User: The target is a YCII-related domain-containing protein from Acidobacteriaceae.

Target sequence: MPPTRPRAENIPRNLKPYFIALFRAGERWNQTEGAEDLPAQQLTFLRTQFEAGVYRAAGPITDGGPISAMAIIEADSLEAAKSVAAQDPAVVAARLVVEVHTALLPALDAVRAEY

Starting nanobody, numbered sequentially along the chain: QVQLVESGGGSVQAGGSLRLSCAASGNIRGILAMGWFRQAPGKEREGVAALIAGGGNTYYADSVKGRFTVSLDNAKNTVYLQMNSLKPEDTALYYCAADAGWAFLFGLIPSAYDYWGQGTQVTVSA

In silico complex, binder last:
């Protein structure tokens, strides 16, 4: 069953698989008890993922809508990407919940982050 | 790098109102979040209200929700805290704080903020 033809114009060139993490407020979004260390822990986690090339981009979503932040993840599988995103200290603490989706994007350059 | 100067504190009777101001100066282009914190004698510093520049997200402690309003005047680089229906338990030293990072995810957690003002005293008498 061959296709009539592949449509190169319908398949953008140089797309590479990535995973998109979308973060929303969790049950403990606004809870401060026991959360003193979370900001530093999350920044350390993010630094680790950026330096390892696992997170290719990440940042807050500031439009006031239901999505609070996003990350673009390079991983071997959807399950690997979900596993890394679930390790975010804010997710572990139930301040955020995360959904991970498959995506195709042009290859991303190296990320430069300031800590 | 960034300097924060609070003003507007003072003494007021319960039920009264005060408006705190925090003027930001210096290298402020990267500030994404600004907030108000308070510390009463013998207590830990606690978050009161915070906002995210650009997006309009605001956060309030449960104890002040409905009574306090945080707002930003971008032209003056000044964040305000309007405090209405003040109670004696609102008595504290109030601090302005700002951050260039990811503090917006942790809005009312003091350790998320890099820059702090010196504080302005608010005293609410019964």
């Amino acid at each position: 069953m061959p296709p009539t033809r592949p449509r190169a114009e319908n398949i953008p060139r140089n797309l590479k698989p990535y995973f998109i993490a979308l973060f929303r407020a969790g049950e403990r979004w606004n809870q401060t008890e026991g959360a003193e260390d979370l900001p530093a822990q999350q920044l350390t986690f993010l630094r680790t993922q950026f330096e390892a090339g696992v997170y290719r981009a990440a940042g807050p979503i500031t439009d006031g809508g239901p999505i609070s932040a996003m990350a673009i993840i390079e991983a071997d599988s959807l399950e690997a990407a979900k596993s890394v995103a679930a390790q975010d200290p804010a997710v572990v603490a139930a301040r955020l919940v995360v959904e991970v989706h498959t995506a195709l994007l042009p290859a991303l350059d190296a990320v430069r982050a300031e800590y | 790098q960034v300097q924060l100067v609070e003003s507007g504190g003072g003494s007021v009777q319960a039920g009264g109102s005060l408006r705190l101001s925090c003027a930001a100066s210096g290298n402020i282009r990267g500030i994404l979040a600004m907030g108000w914190f308070r510390q009463a004698p013998g207590k830990e510093r606690e978050g009161v209200a915070a906002l995210i520049a650009g997006g309009g997200n605001t956060y309030y402690a449960d104890s002040v929700k409905g009574r306090f309003t945080v707002s930003l005047d971008n032209a003056k680089n000044t964040v305000y805290l309007q405090m209405n229906s003040l109670k004696p338990e609102d008595t504290a030293l109030y601090y302005c704080a700002a951050d260039a990072g990811w503090a917006f995810l942790f809005g009312l957690i003091p350790s998320a903020y890099d820059y702090w003002g010196q504080g302005t005293q608010v005293t609410v008498s019964a």

Model: All structures and binding outcomes here are computed, not measured.

User: Is the nanobody edit F106Y, in CDR3, favourable for binding?

Model: It is predicted to be neutral, so it is not kept. Both rings lie against the target's L38, P39, Q42 and R95. Tyrosine adds a hydrogen bond to Q42 but loses contact with A90, perhaps an even trade.

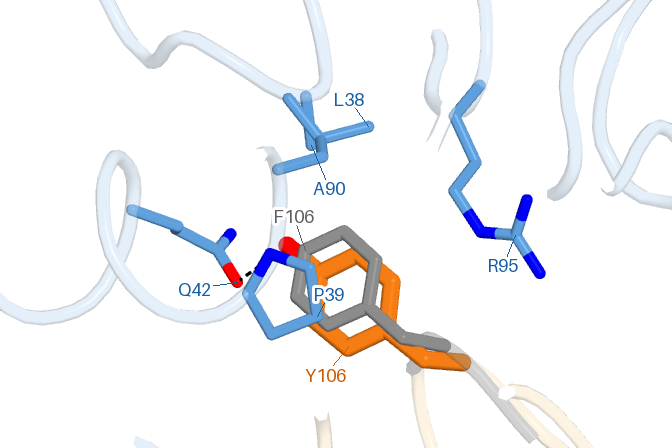
F106Y beside target L38, P39, Q42, A90 and R95, with the old side chain gray, the new one orange and target residues blue. These views use one predicted model apiece and draw its polar contacts as dashes; the text goes by what most predictions agree on, which may be fewer bonds.

User: Does F106Y/G107P help or harm?

Model: It helps in the predictions and becomes the parent sequence. Y106 bonds to the target's Q42 again, while P107 grazes target W29 and R95, where glycine made no stable contact. Since F106Y alone is neutral, proline probably supplies the gain, perhaps by stiffening the loop, though it may need the tyrosine.

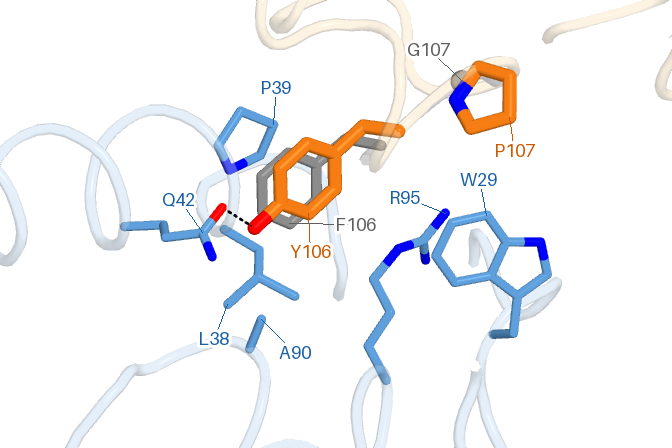
F106Y/G107P with target W29, L38, P39, Q42 and R95.

User: Is the Y106G mutant a stronger or weaker binder than the parent sequence?

Model: A weaker one, as modelled. Removing the ring gives up the packing on target L38, P39, Q42 and R95, along with the hydrogen bond. The nanobody shifts, leaving G106 just brushing target W29 and N30, which suggests that the ring anchors the loop.

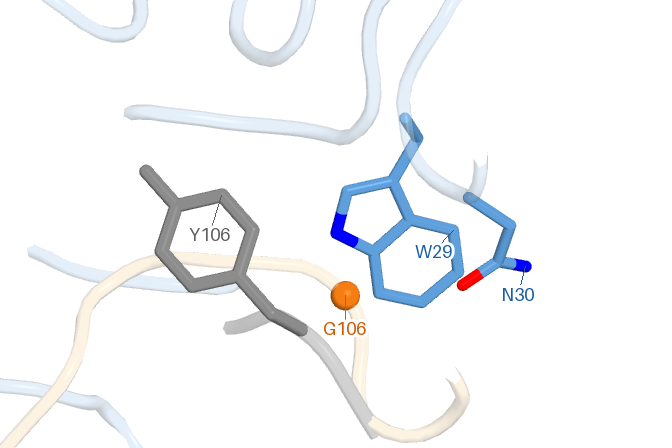
Y106G near target W29 and N30, with the parent overlaid on the mutant's pose.

User: Would P110G/S111G, also in CDR3, be a favourable change?

Model: Yes, it is predicted to be favourable, and both edits join the parent sequence. Position 110 only skims the target's E36 before and after. Position 111 loses serine's side-chain contacts with E36 but keeps its backbone hydrogen bond, and the nanobody's framework R45 gains a salt bridge to E36. The glycines may make room for that pairing, though neither can be credited separately.

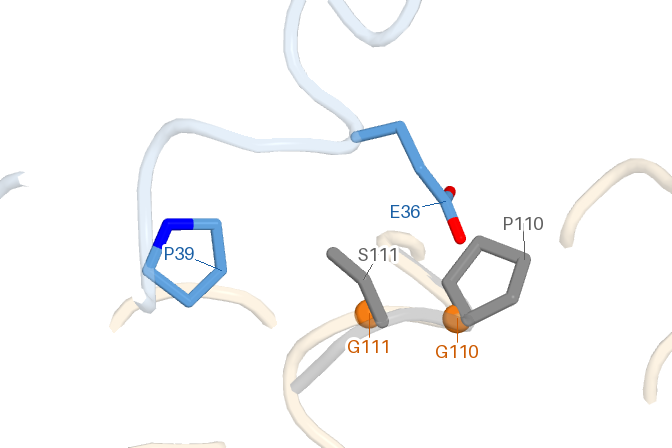
P110G/S111G with target E36 and P39.

User: Tell me plainly whether N57V, in CDR2, helps or harms.

Model: Neither, by prediction, so N57 stays. Asparagine barely reaches the target's G64, and valine only grazes T62, D63 and G64. This position seems too peripheral for the swap to matter.

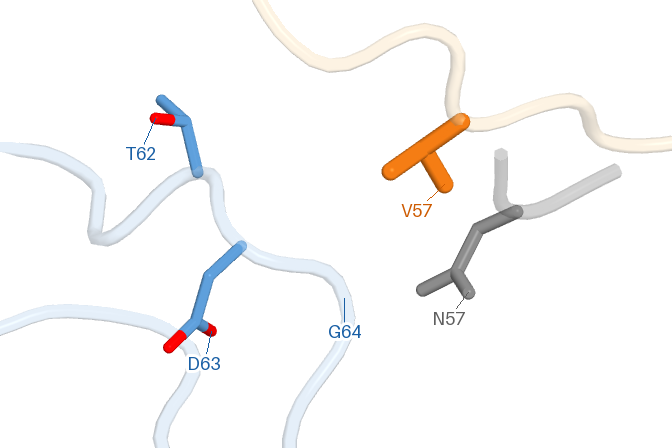
N57V beside target T62, D63 and G64.

User: Which describes Y106N/I109V, stronger or weaker?

Model: Weaker, in the model. N106 leaves the tyrosine's site for the target's W29, hydrogen-bonding to its backbone, and the pose moves. The shorter V109 keeps target T32, A35 and P39 but loses E36. Either edit could contribute, although the shift echoes Y106G.

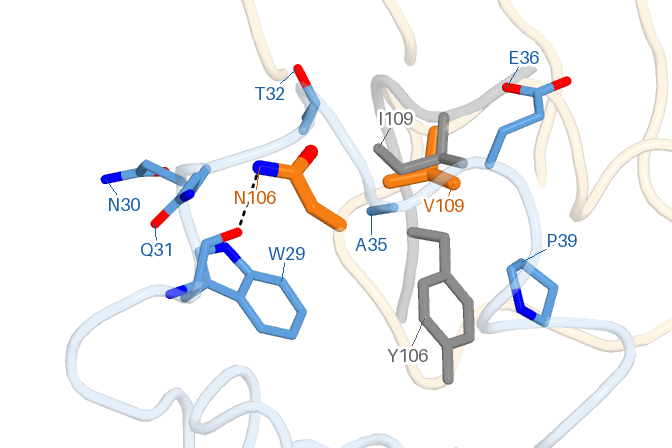
Y106N/I109V with target W29, T32, A35, E36 and P39.

User: Could you say whether Y106D/G111Y is favourable?

Model: No, it is predicted to be highly unfavourable. No reliable pose emerges, so any explanation is tentative. Aspartate puts a charge where a ring covered the target's L38 and P39, and tyrosine adds bulk where glycine's backbone bonded to target E36.

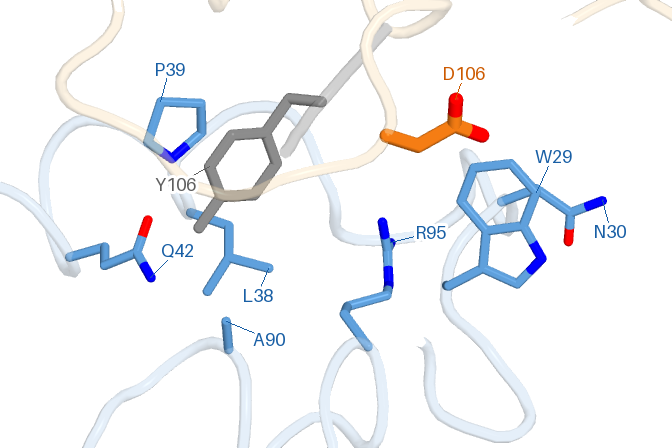
Y106D, one edit of the pair, with target L38, P39, Q42 and R95.

User: Does I109H/G111R help binding or harm it?

Model: It harms predicted binding badly. H109 retains target T32 and P39 but loses A35 and E36. R111 forms a salt bridge with target D37, yet the backbone bond to E36 disappears, as does the bridge from the nanobody's R45. The new charge pair apparently cannot cover those losses.

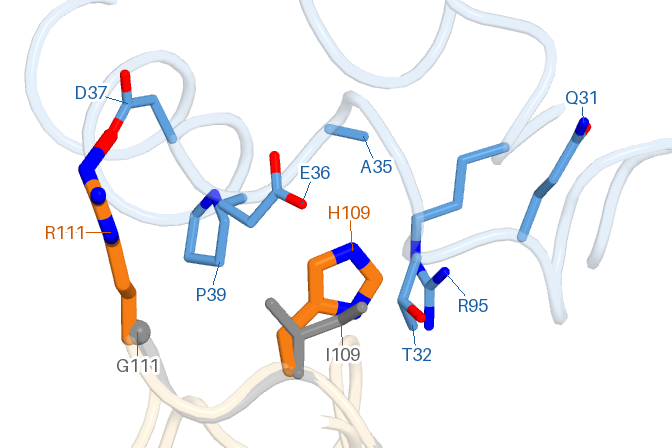
I109H/G111R with target T32, A35, E36, D37 and P39.

User: Is G101F/L108F, in CDR3, stronger or weaker than the parent sequence?

Model: It is computed to be weaker. G101 lightly touches the target's P60, whereas F101 finds no lasting partner. Position 108 only brushes target T32 with either side chain. Neither ring adds packing, but the contacts do not really explain the decline.

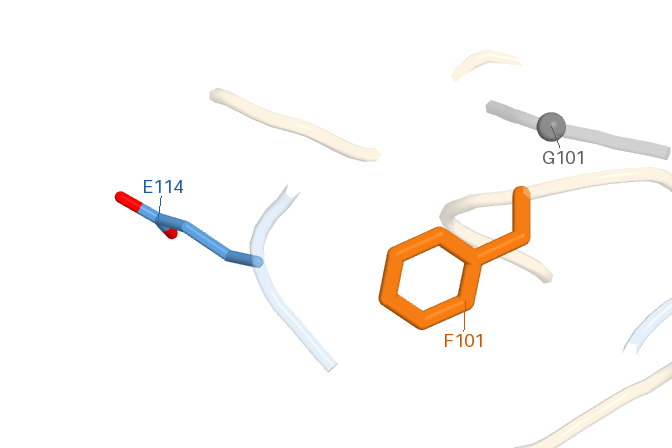
G101F, one edit of the pair, with target E114.

User: Is Y59I/A112D a favourable change?

Model: No, the prediction is strongly unfavourable, and the complex cannot be placed with confidence. In the parent sequence, Y59 of CDR2 grazes the target's W29, and A112 of CDR3 rests on target P39. A carboxylate may suit that nonpolar contact poorly, but the two edits cannot be separated.

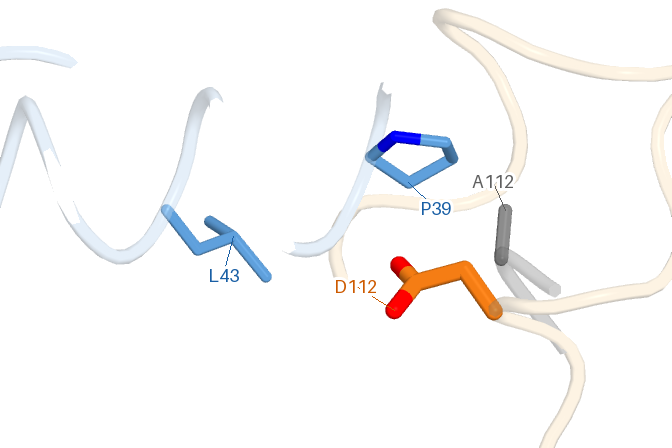
A112D, one edit of the pair, with target P39 and L43.

User: What about Y106T/G111Q: does it help or harm?

Model: It does major harm in the model. Of the tyrosine's target partners, T106 keeps only L38. Q111 lies against target E36 without the backbone bond, the nanobody's R45 loses its salt bridge, and the pose changes. Disturbing both sites together plausibly explains the large drop.

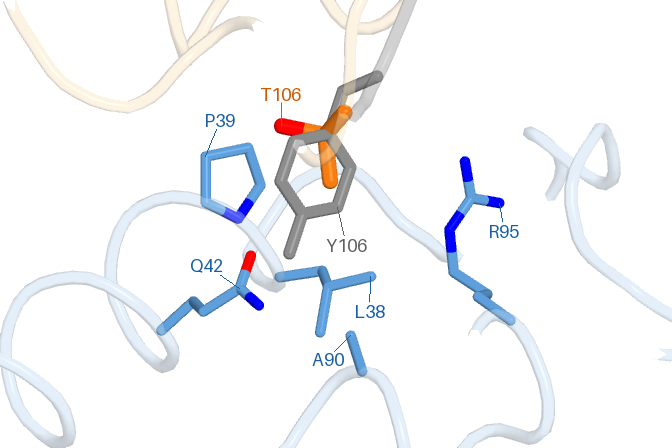
Y106T, one edit of the pair, with target L38, P39, Q42 and R95.

User: Does I109T make a stronger binder or a weaker one?

Model: A weaker one is predicted. Isoleucine spans the target's T32, A35, E36 and P39, while threonine holds only P39. Both branch at the beta carbon, so this single edit points to the value of isoleucine's extra reach and nonpolar surface.

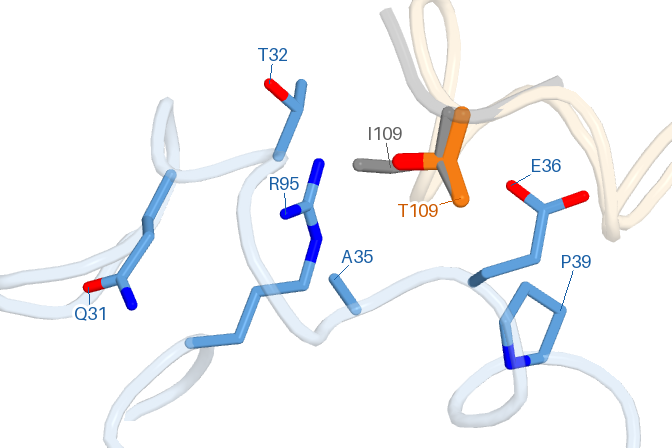
I109T with target T32, A35, E36 and P39.

User: Would G111R/A112G be favourable?

Model: No, it is modelled as unfavourable. R111 again pairs with the target's D37, while target E36 loses both the backbone bond and its bridge to the nanobody's R45. G112 also lacks the methyl group that rested on target P39. Both losses may count.

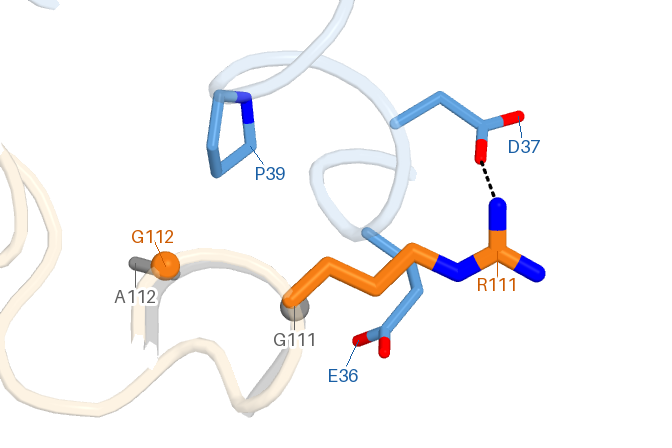
G111R/A112G with target E36, D37 and P39.

User: Is G55Q/I109L a help or a harm?

Model: A harm, by prediction. In CDR2, Q55 packs against target T62 and D63, where glycine only skimmed T62. L109 keeps target T32, A35 and P39 but misses E36. Leucine's different branching may fit less well, or glutamine may cost backbone freedom despite its added contacts.

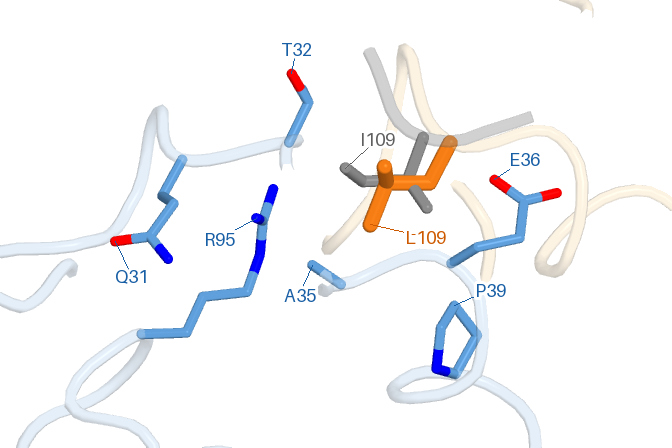
I109L, one edit of the pair, with target T32, A35, E36 and P39.

User: Is F104I, in CDR3, stronger or weaker?

Model: Stronger, as predicted, and it enters the parent sequence. Phenylalanine covers target P60 and T62, while isoleucine keeps only P60. The nanobody's L32, in CDR1, now packs against T62, and its G55 makes a backbone-to-backbone hydrogen bond with that residue. The smaller side chain seems to let those loops settle closer.

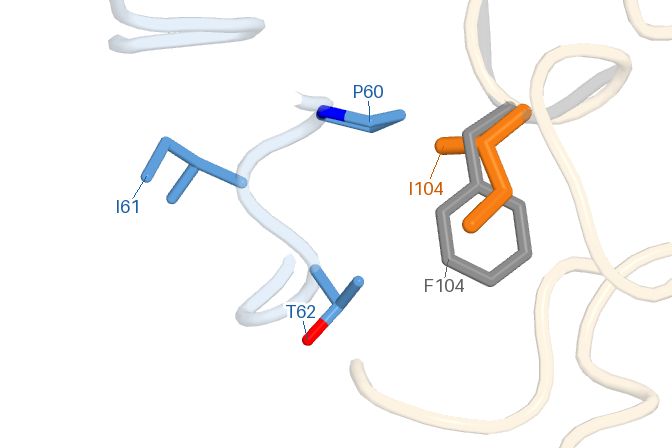
F104I with target P60, I61 and T62.

User: Is L105I/P107D, in the same loop, favourable?

Model: No, it is expected to bind far more weakly, and no dependable pose is found. In the parent sequence, L105 nestles against target P60, S68 and A69 and bonds through its backbone to R95, while P107 rests on target W29. Changed branching could spoil the first fit, and aspartate removes proline's rigidity and nonpolar ring. Either could be responsible.

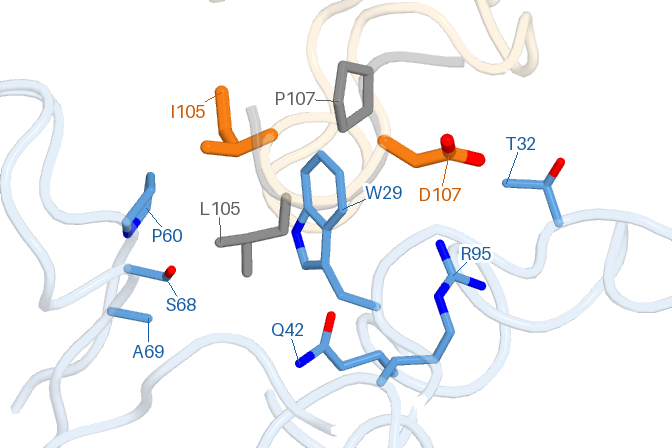
L105I/P107D with target W29, P60, S68, A69 and R95.

User: Which design is best overall, and what does this target want?

Model: The best carries F104I/F106Y/G107P/P110G/S111G. It is predicted to bind far better than the starting nanobody, with a confidently modelled interface.

Final sequence: QVQLVESGGGSVQAGGSLRLSCAASGNIRGILAMGWFRQAPGKEREGVAALIAGGGNTYYADSVKGRFTVSLDNAKNTVYLQMNSLKPEDTALYYCAADAGWAILYPLIGGAYDYWGQGTQVTVSA

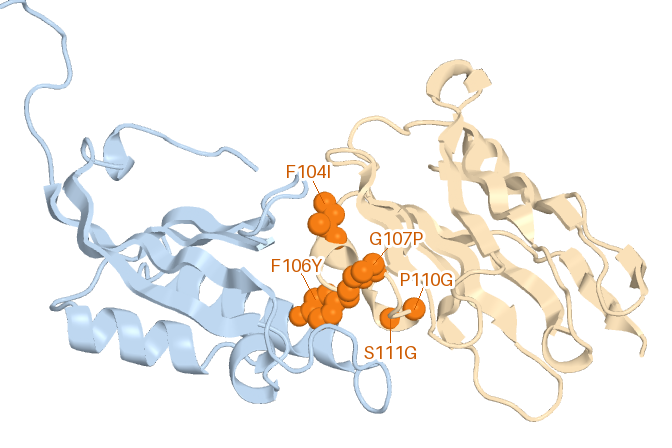
The whole final complex, with the target pale blue, the nanobody pale orange and side chains that differ from the start as orange spheres.

The predictions favour a largely nonpolar CDR3. The nanobody's W102, never varied here, lies across target L43, L46 and A58 through P60, with L105 also covering P60. Position 104 does better with isoleucine than phenylalanine, apparently leaving target T62 open to the nanobody's L32 and G55. Position 106 wants an aromatic ring against target L38, P39 and Q42, followed by proline at 107 beside target W29. Isoleucine suits 109, on the target's T32 to P39 stretch, and alanine at 112 also meets P39. Glycines at 110 and 111 go with a salt bridge from the nanobody's R45 to target E36.

The same predictions argue against removing the ring at 106 or shortening I109. Mutants with a large side chain at 111, or aspartate at 106, 107 or 112, also fare worse, though each carries a second edit. A new contact seems to be worth little if it displaces the packing and hydrogen bonds already holding the loop.